# Designing a minibinder for a bacterial acyl dehydratase

The target is a bacterial acyl dehydratase.

Target sequence: MTGTPPLETPPLSERYFDDYVPGLAAVSAPVEVTEAAIVAFATAFDPHAMHVDPEAAREGEFGGLIASGWHTTALMMRLLVDTFLNPAASIASPGVDELRWHRPVRPGDVLRGRFSVLSATPSRSKPDRGLVRIGIELVNQDEELVMSQTMLVLQRRRPAVGGG

Starting binder sequence: DVLGFFIIGGKEYNLSEISVEELVKAMKEFVKSLSPEKQKEYKEYFKDRKGKLPDSRPKFKKFIFRMDLWLENQ

This is the structural model for those sequences.
Amino acid sequence: MTGTPPLETPPLSERYFDDYVPGLAAVSAPVEVTEAAIVAFATAFDPHAMHVDPEAAREGEFGGLIASGWHTTALMMRLLVDTFLNPAASIASPGVDELRWHRPVRPGDVLRGRFSVLSATPSRSKPDRGLVRIGIELVNQDEELVMSQTMLVLQRRRPAVGGG
Amino acid sequence: DVLGFFIIGGKEYNLSEISVEELVKAMKEFVKSLSPEKQKEYKEYFKDRKGKLPDSRPKFKKFIFRMDLWLENQ
């Protein structure tokens, strides 16, 4: 064991564009989605009855309260910055591609993010950064796909040090 | 912490268990299977990253160096 180095993923706070290698992947810690959180988010941002009113939702098309898809996406973003993407090195996101909500999320569901680097392309015009394309999947406790997207993020390169 | 695996050609490799030699072998096989245009993208990627990883990541530094060396000699 003494000759084998530990896993070579830098702490999240020290991660820069240079560290994102195509194929690199990770899975987040789980998060439980609570009824209270579903109602609170939807009350502020997506106040459809199926997201804010458990009693009305039981009589609706989904047979019970479900989270807003935007709540699910916000949860994914939190898991992403806690697990994979260093927010201190993020410059901007030009957007997301192919956002899809595949399954309802219900009170008591447990979600995990699965993140992978699809590509990591240095900027030719601004040498201090590069564009990372991140494949994102959110799965539930039964390993069923809940949400997917591709996120594009400009990340800062590691500051130069002598003789790399 | 981000505990890593590596996806090469749809296969997952546990970073704590794979040697640099095995990672290089797997990546070479994958890159050889790609179109010439995609191979060029990987060549540019490894060339760009050579010398830019921190000393705290010696396995990845060695991997990048070996991949760049191989791609430059093709």
């Amino acid at each position: 064991m003494t000759g084998t180095p530990p896993l070579e993923t830098p702490p999240l706070s020290e991660r820069y564009f240079d560290d994102y290698v195509p194929g690199l992947a990770a899975v987040s810690a789980p998060v439980e989605v609570t009824e209270a959180a579903i109602v609170a988010f939807a009350t502020a941002f997506d106040p459809h009855a199926m997201h804010v009113d458990p009693e009305a939702a039981r009589e609706g098309e989904f047979g019970g309260l479900i989270a807003s898809g935007w709540h699910t996406t916000a949860l994914m973003m939190r898991l992403l910055v806690d697990t994979f993407l260093n927010p201190a090195a993020s410059i901007a996101s030009p957007g997301v591609d192919e956002l899809r909500w595949h399954r309802p999320v219900r009170p008591g569901d447990v979600l995990r993010g699965r993140f992978s680097v699809l590509s990591a392309t240095p900027s030719r015009s601004k040498p201090d950064r590069g564009l990372v394309r991140i494949g994102i999947e959110l799965v539930n406790q039964d390993e069923e796909l809940v949400m997917s997207q591709t996120m594009l993020v400009l990340q800062r390169r590691r500051p130069a040090v002598g003789g790399g | 912490d981000v505990l890593g695996f590596f996806i090469i050609g749809g296969k997952e490799y546990n970073l704590s268990e794979i040697s640099v030699e095995e990672l290089v072998k797997a990546m070479k096989e994958f890159v050889k299977s790609l179109s010439p245009e995609k191979q060029k993208e990987y060549k540019e990627y490894f060339k760009d990253r050579k010398g830019k990883l921190p000393d705290s990541r010696p396995k990845f530094k060695k991997f990048i160096f070996r991949m760049d060396l191989w791609l430059e000699n093709q």

All structures and binding effects here are computed by a model, not measured.

## 1. P58Y

Binder P58, in helix 3, rests against target E8. Note on P58Y: predicted binding drops sharply, so the starting design stays. The model cannot place the mutant reliably. Tyrosine may be too bulky here, or the helix may need proline's rigidity.

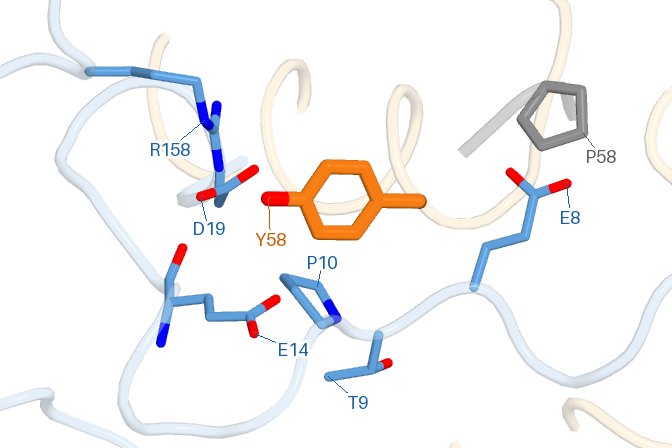
P58Y overlaid on the earlier pose near target E8 and P10, with the old side chain gray, the new one orange and target residues blue. In every panel, a dashed line is a polar contact in that particular model; the text follows the consensus of the predictions, so the two can differ.

## 2. E44W and P54Y

Binder E44, in helix 2, grazes target R124, while loop residue P54 lies against target R158. Once both mutations are made, the modelled interaction is severely undermined, and they are dropped. No dependable pose emerges, and either large ring could be responsible.

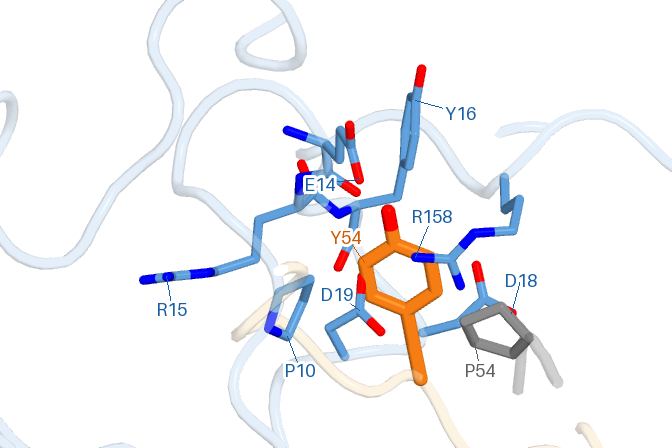
P54Y overlaid on the earlier pose near target D18, D19 and R158.

## 3. D48S and K52E

Binder D48 touches target P122 and forms a salt bridge with target R157, whose positive charge also lies near binder K52. Following D48S and K52E, the binder is expected to hold less tightly, and the pair is discarded. Its placement is uncertain. Removing a like charge may not compensate for losing the salt bridge.

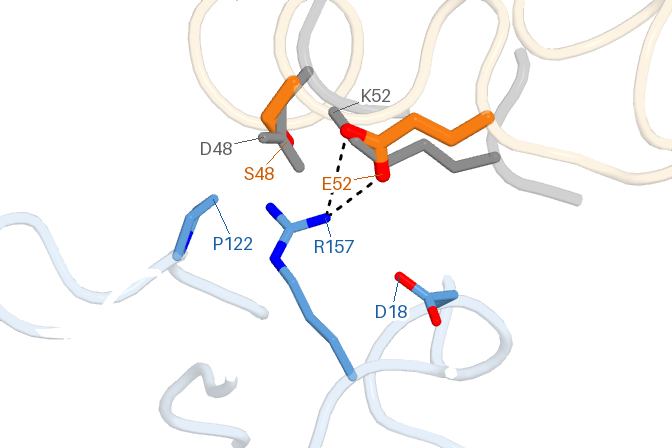
D48S and K52E with target D18, P122 and R157.

## 4. F60D

Binder F60, in helix 3, hydrogen-bonds to target E8 through its backbone. Note on F60D: computed binding falls steeply, so F60 stays. The pose is unresolved, but a small acid plausibly makes a poor substitute for a hydrophobic ring, especially near a glutamate.

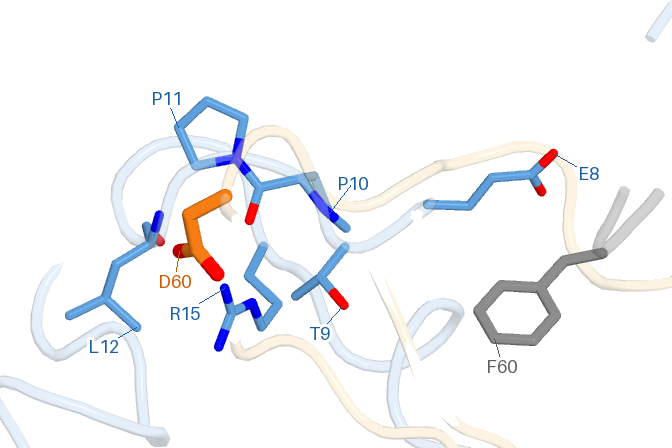
F60D overlaid on the earlier pose near target E8, T9 and P10.

## 5. G4P and R57K

Binder G4, in strand 1, brushes target A25, and loop residue R57 lies against target E8 and P10. Once the pair is introduced, the predicted interaction weakens, and neither is kept. The model finds no trustworthy arrangement. Proline could distort the strand, or lysine could lack arginine's hydrogen-bonding range.

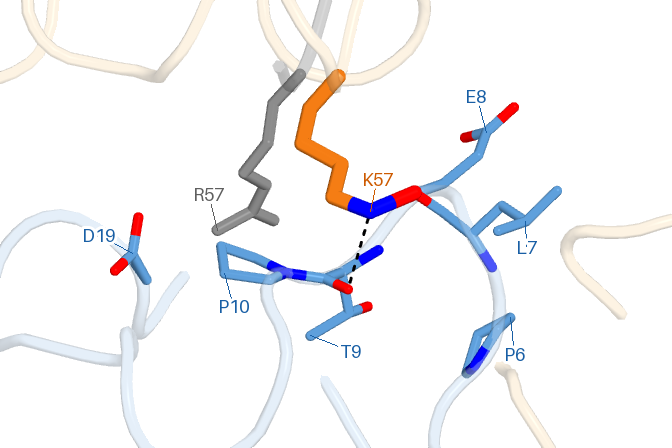
R57K with target E8, P10 and D19.

## 6. V24I and F60W

Binder V24, in helix 1, has no lasting target contact, while F60 makes its backbone bond to target E8. Following these mutations, the binder is predicted to bind much more tightly and becomes the best design so far.

I24 still makes no persistent contact. W60 keeps the backbone bond, adds a hydrogen bond to the backbone of target E8, and nestles against target L7, E8, V21 and L24. Binder R57 also gains a hydrogen bond to the backbone of target E14, while nearing the like charge of target R158. Tryptophan's broad ring and NH donor offer a likely explanation, though I24 may contribute.

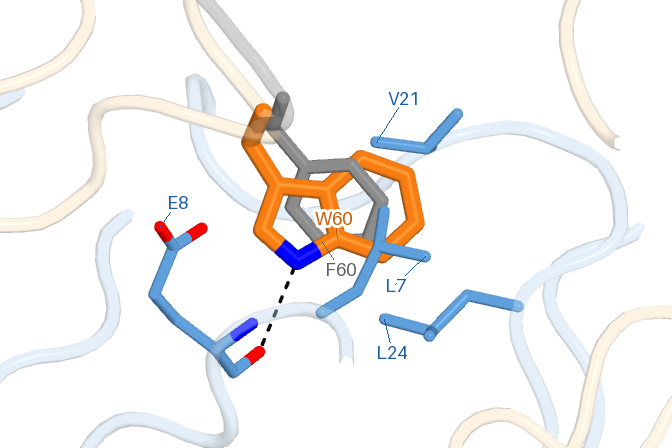
F60W with target L7, E8, V21 and L24.

## 7. S19G and P54E

Binder loop residue S19 skims target T4 and L7, and P54 meets target R158. Note on this pair: predicted binding declines greatly, and it is set aside. G19 only brushes target T4, and E54 makes no stable contact despite its complementary charge. Binder R49 also loses target F17 and a bond to the backbone of target A120. Either mutation might loosen its loop.

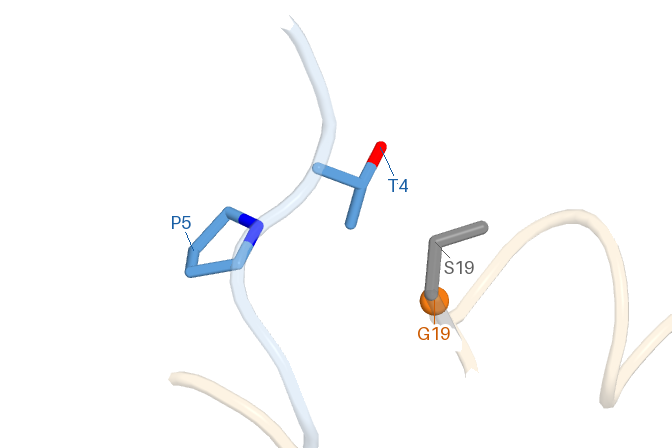
S19G with target T4 and P5.

## 8. K59L

Binder K59, in helix 3, contacts target P5, L7 and E8, with a backbone hydrogen bond to the last. Once K59L is made, the modelled interaction is strengthened, and the mutation is carried forward. The contacts are unchanged, so they do not explain the gain. Leucine may simply suit the nonpolar target P5 and L7 better than a charged side chain does.

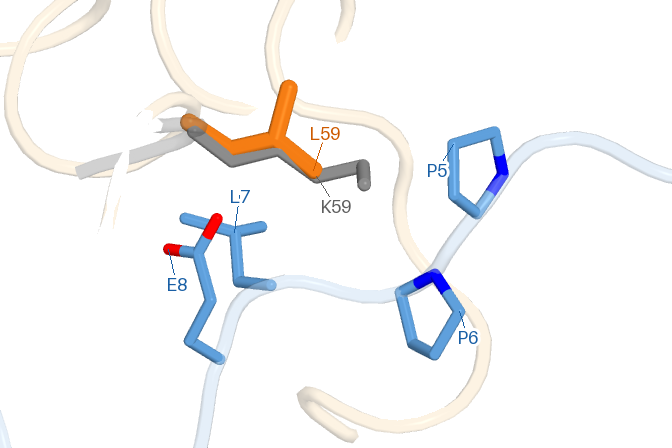
K59L with target P5, P6, L7 and E8.

## 9. S16A and P58D

Binder loop residue S16 lightly touches target P6, and P58 adjoins target E8. Following S16A and P58D, the binder should bind far less tightly by prediction, so both are dropped. No reliable pose is found. As with P58Y, losing proline may matter, although S16A clouds the comparison.

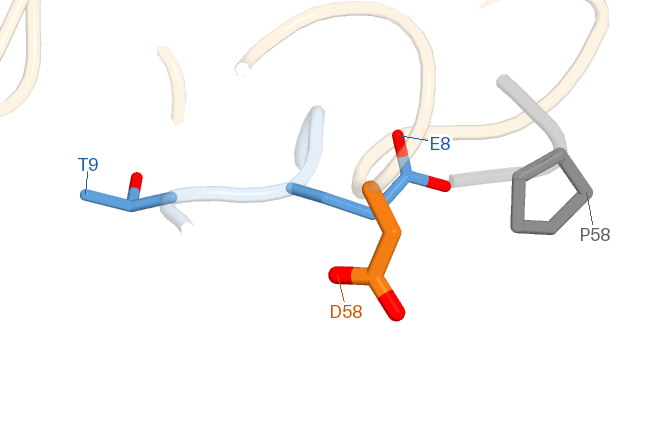
P58D overlaid on the earlier pose near target E8 and T9.

## 10. R57S

Besides contacting target E8 and P10, binder R57 bonds to the backbone of target E14 and forms a salt bridge with target D19, near target R158. Note on R57S: computed binding goes down sharply, so arginine stays. Of these partners, serine retains only P10, and contacts gained elsewhere do not compensate. It is probably too short to bridge this acidic region.

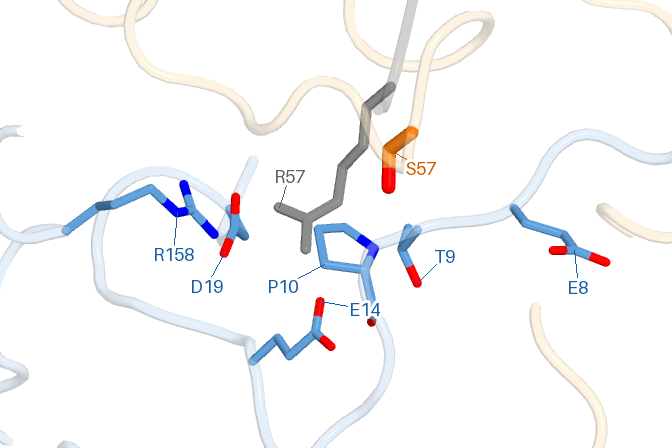
R57S with target E8, P10, E14, D19 and R158.

## 11. D1S and F6M

Binder D1 makes glancing contact with target V27, S28, A29 and R112. Binder F6, in strand 1, covers target V21, G23 and L24. Once both are mutated, the predicted interaction is stronger, giving a new best design so far.

S1 no longer reaches target R112, and M6 keeps target G23 and L24 but releases V21. Binder Y42 gains target P22, while binder Y45 loses target V21. Flexible methionine may let the surfaces settle together, but the two mutations cannot be credited separately.

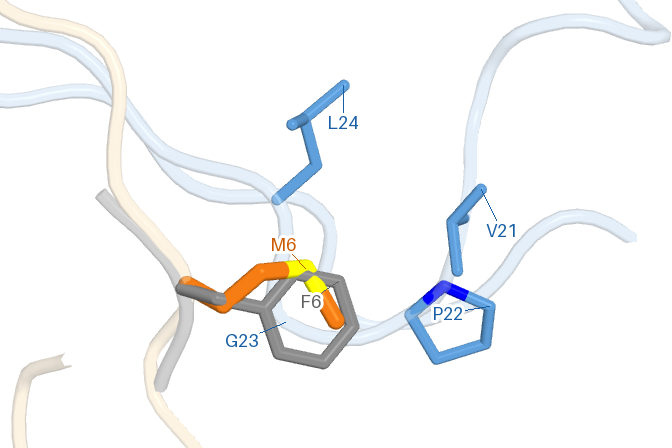
F6M with target V21, P22, G23 and L24.

## 12. L3K and R57S

Binder L3, in strand 1, pairs backbone to backbone with target V27, while R57 reaches target E8, P10, E14 and D19. Following both mutations, the binder is expected to bind less tightly, and they are discarded. K3 preserves the pairing, but S57 merely grazes target P10, and binder L59 loses its backbone bond to target E8. Losing arginine's network probably contributes again.

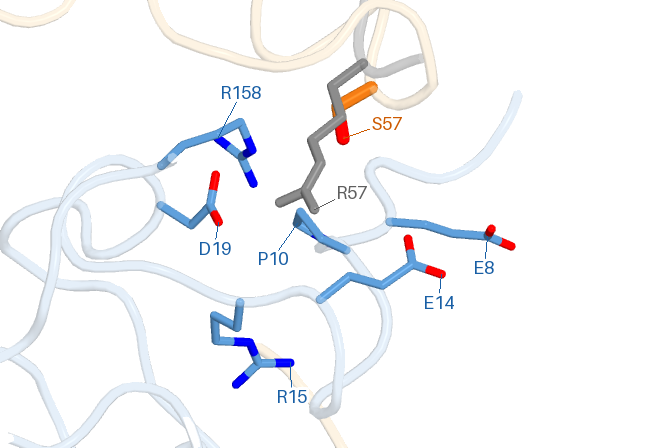
R57S with target E8, P10, E14 and D19.

## 13. L3K

This mutant changes only binder L3, the backbone partner of target V27. Note on L3K: predicted binding decreases, so leucine remains. The pairing survives, and binder R49 gains a bond to the backbone of target D18, so the contacts leave the loss unexplained. Leucine may help support the binder's own fold.

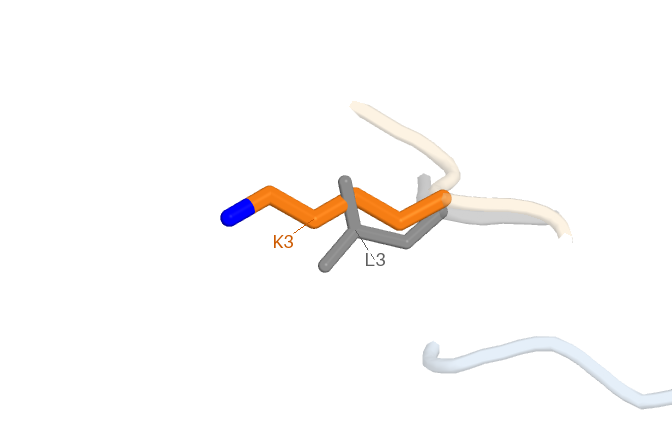
Close-up of L3K, with no target residue near enough to be drawn.

## 14. L3F and P58Y

Binder L3 pairs with target V27, and P58 sits against target E8. Once these mutations are made, the computed interaction is badly undermined, and neither is retained. The pose is uncertain. P58Y alone caused a large predicted loss earlier, so little can be concluded about L3F.

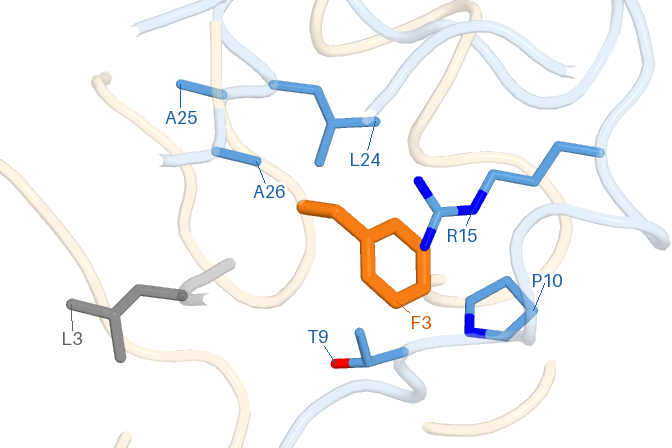
L3F overlaid on the earlier pose with target L24, A25 and A26.

## 15. S19N

Binder S19 now rests against target T4. Following S19N, the binder is predicted to bind about as tightly as the best design so far, which stays in place. Asparagine keeps the same contact, suggesting that either small polar side chain serves.

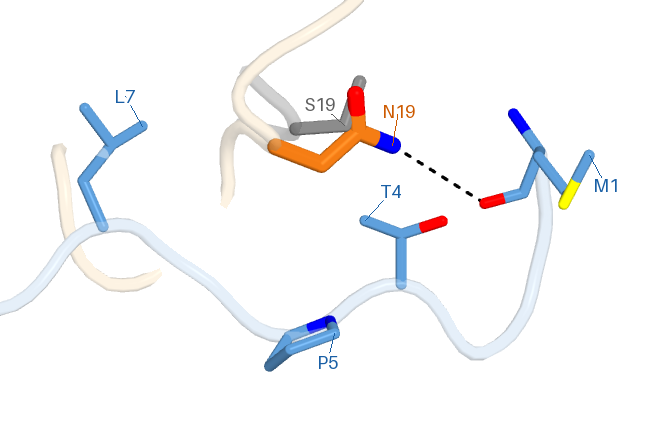
S19N with target M1, T4, P5 and L7.

## 16. L15Y

Binder loop residue L15 brushes target P6, L7 and L24. Note on L15Y: modelled binding goes down, and the mutation is dropped. Tyrosine presses against target L7 and binder Y45 regains target V21, but binder S19 loses target T4. The larger ring may displace the loop.

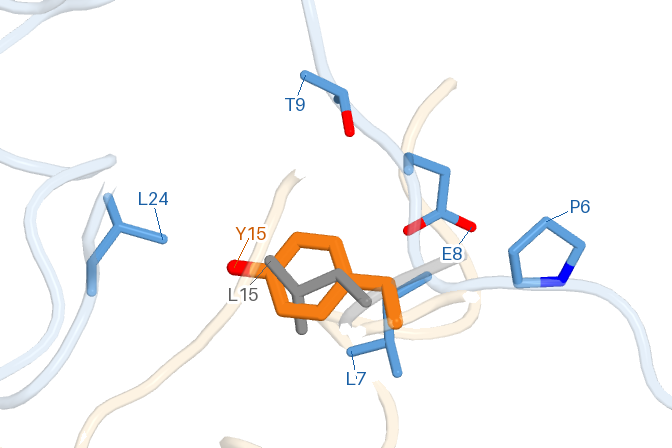
L15Y with target P6, L7 and L24.

## 17. L53P and P54Q

Binder loop residues L53 and P54 contact target D18 and R158, respectively. Once both are replaced, the predicted interaction is much weaker, and the mutant is discarded. It cannot be positioned with confidence. Shifting the proline may reshape the loop leading to binder R57.

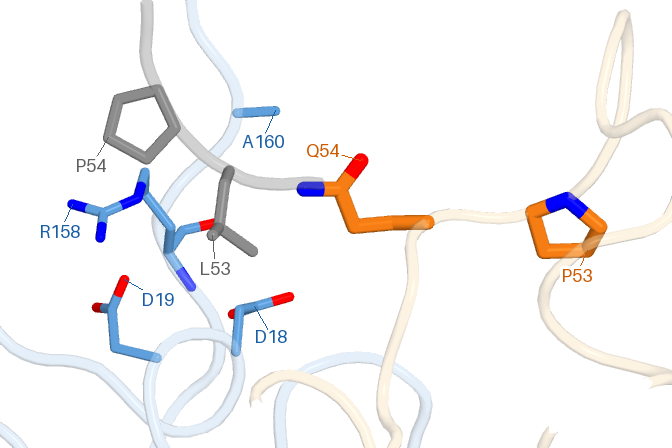
L53P and P54Q overlaid on the earlier pose near target D18, D19 and R158.

## What the predictions favor

The best design overall is mutant 11, carrying D1S, F6M, V24I, K59L and F60W. It has a confidently modelled interface and is predicted to bind far better than the starting design.

Final binder sequence: SVLGFMIIGGKEYNLSEISVEELIKAMKEFVKSLSPEKQKEYKEYFKDRKGKLPDSRPLWKKFIFRMDLWLENQ

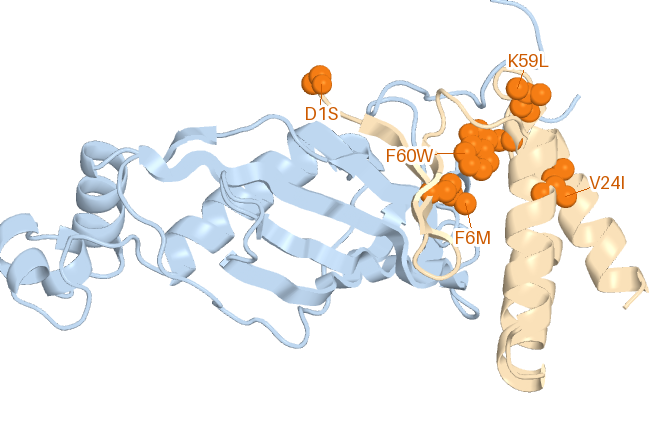
The final complex, with the target pale blue, the binder pale orange and side chains that differ from the start as orange spheres.

The predictions favor a binder strand whose L3, F5 and I7 pair through their backbones with target V27, A25 and G23. Leucine is preferred to lysine at binder position 3, and methionine is accommodated at 6. Salt bridges join binder E12 to target R114 and binder D48 to target R157.

Around target L7 and E8, they favor nonpolar leucine at binder position 59 and a large aromatic hydrogen-bond donor, tryptophan, at 60. Position 57 is best served by arginine, long and positive enough to reach target E14 and D19. Position 19 accepts serine or asparagine.

The changes to avoid are serine at binder position 57, aspartate at 60, and tyrosine at 15 or 58. Keeping both P54 and P58 looks prudent, since every mutant lacking either is predicted to bind far worse, although P54 is never changed alone.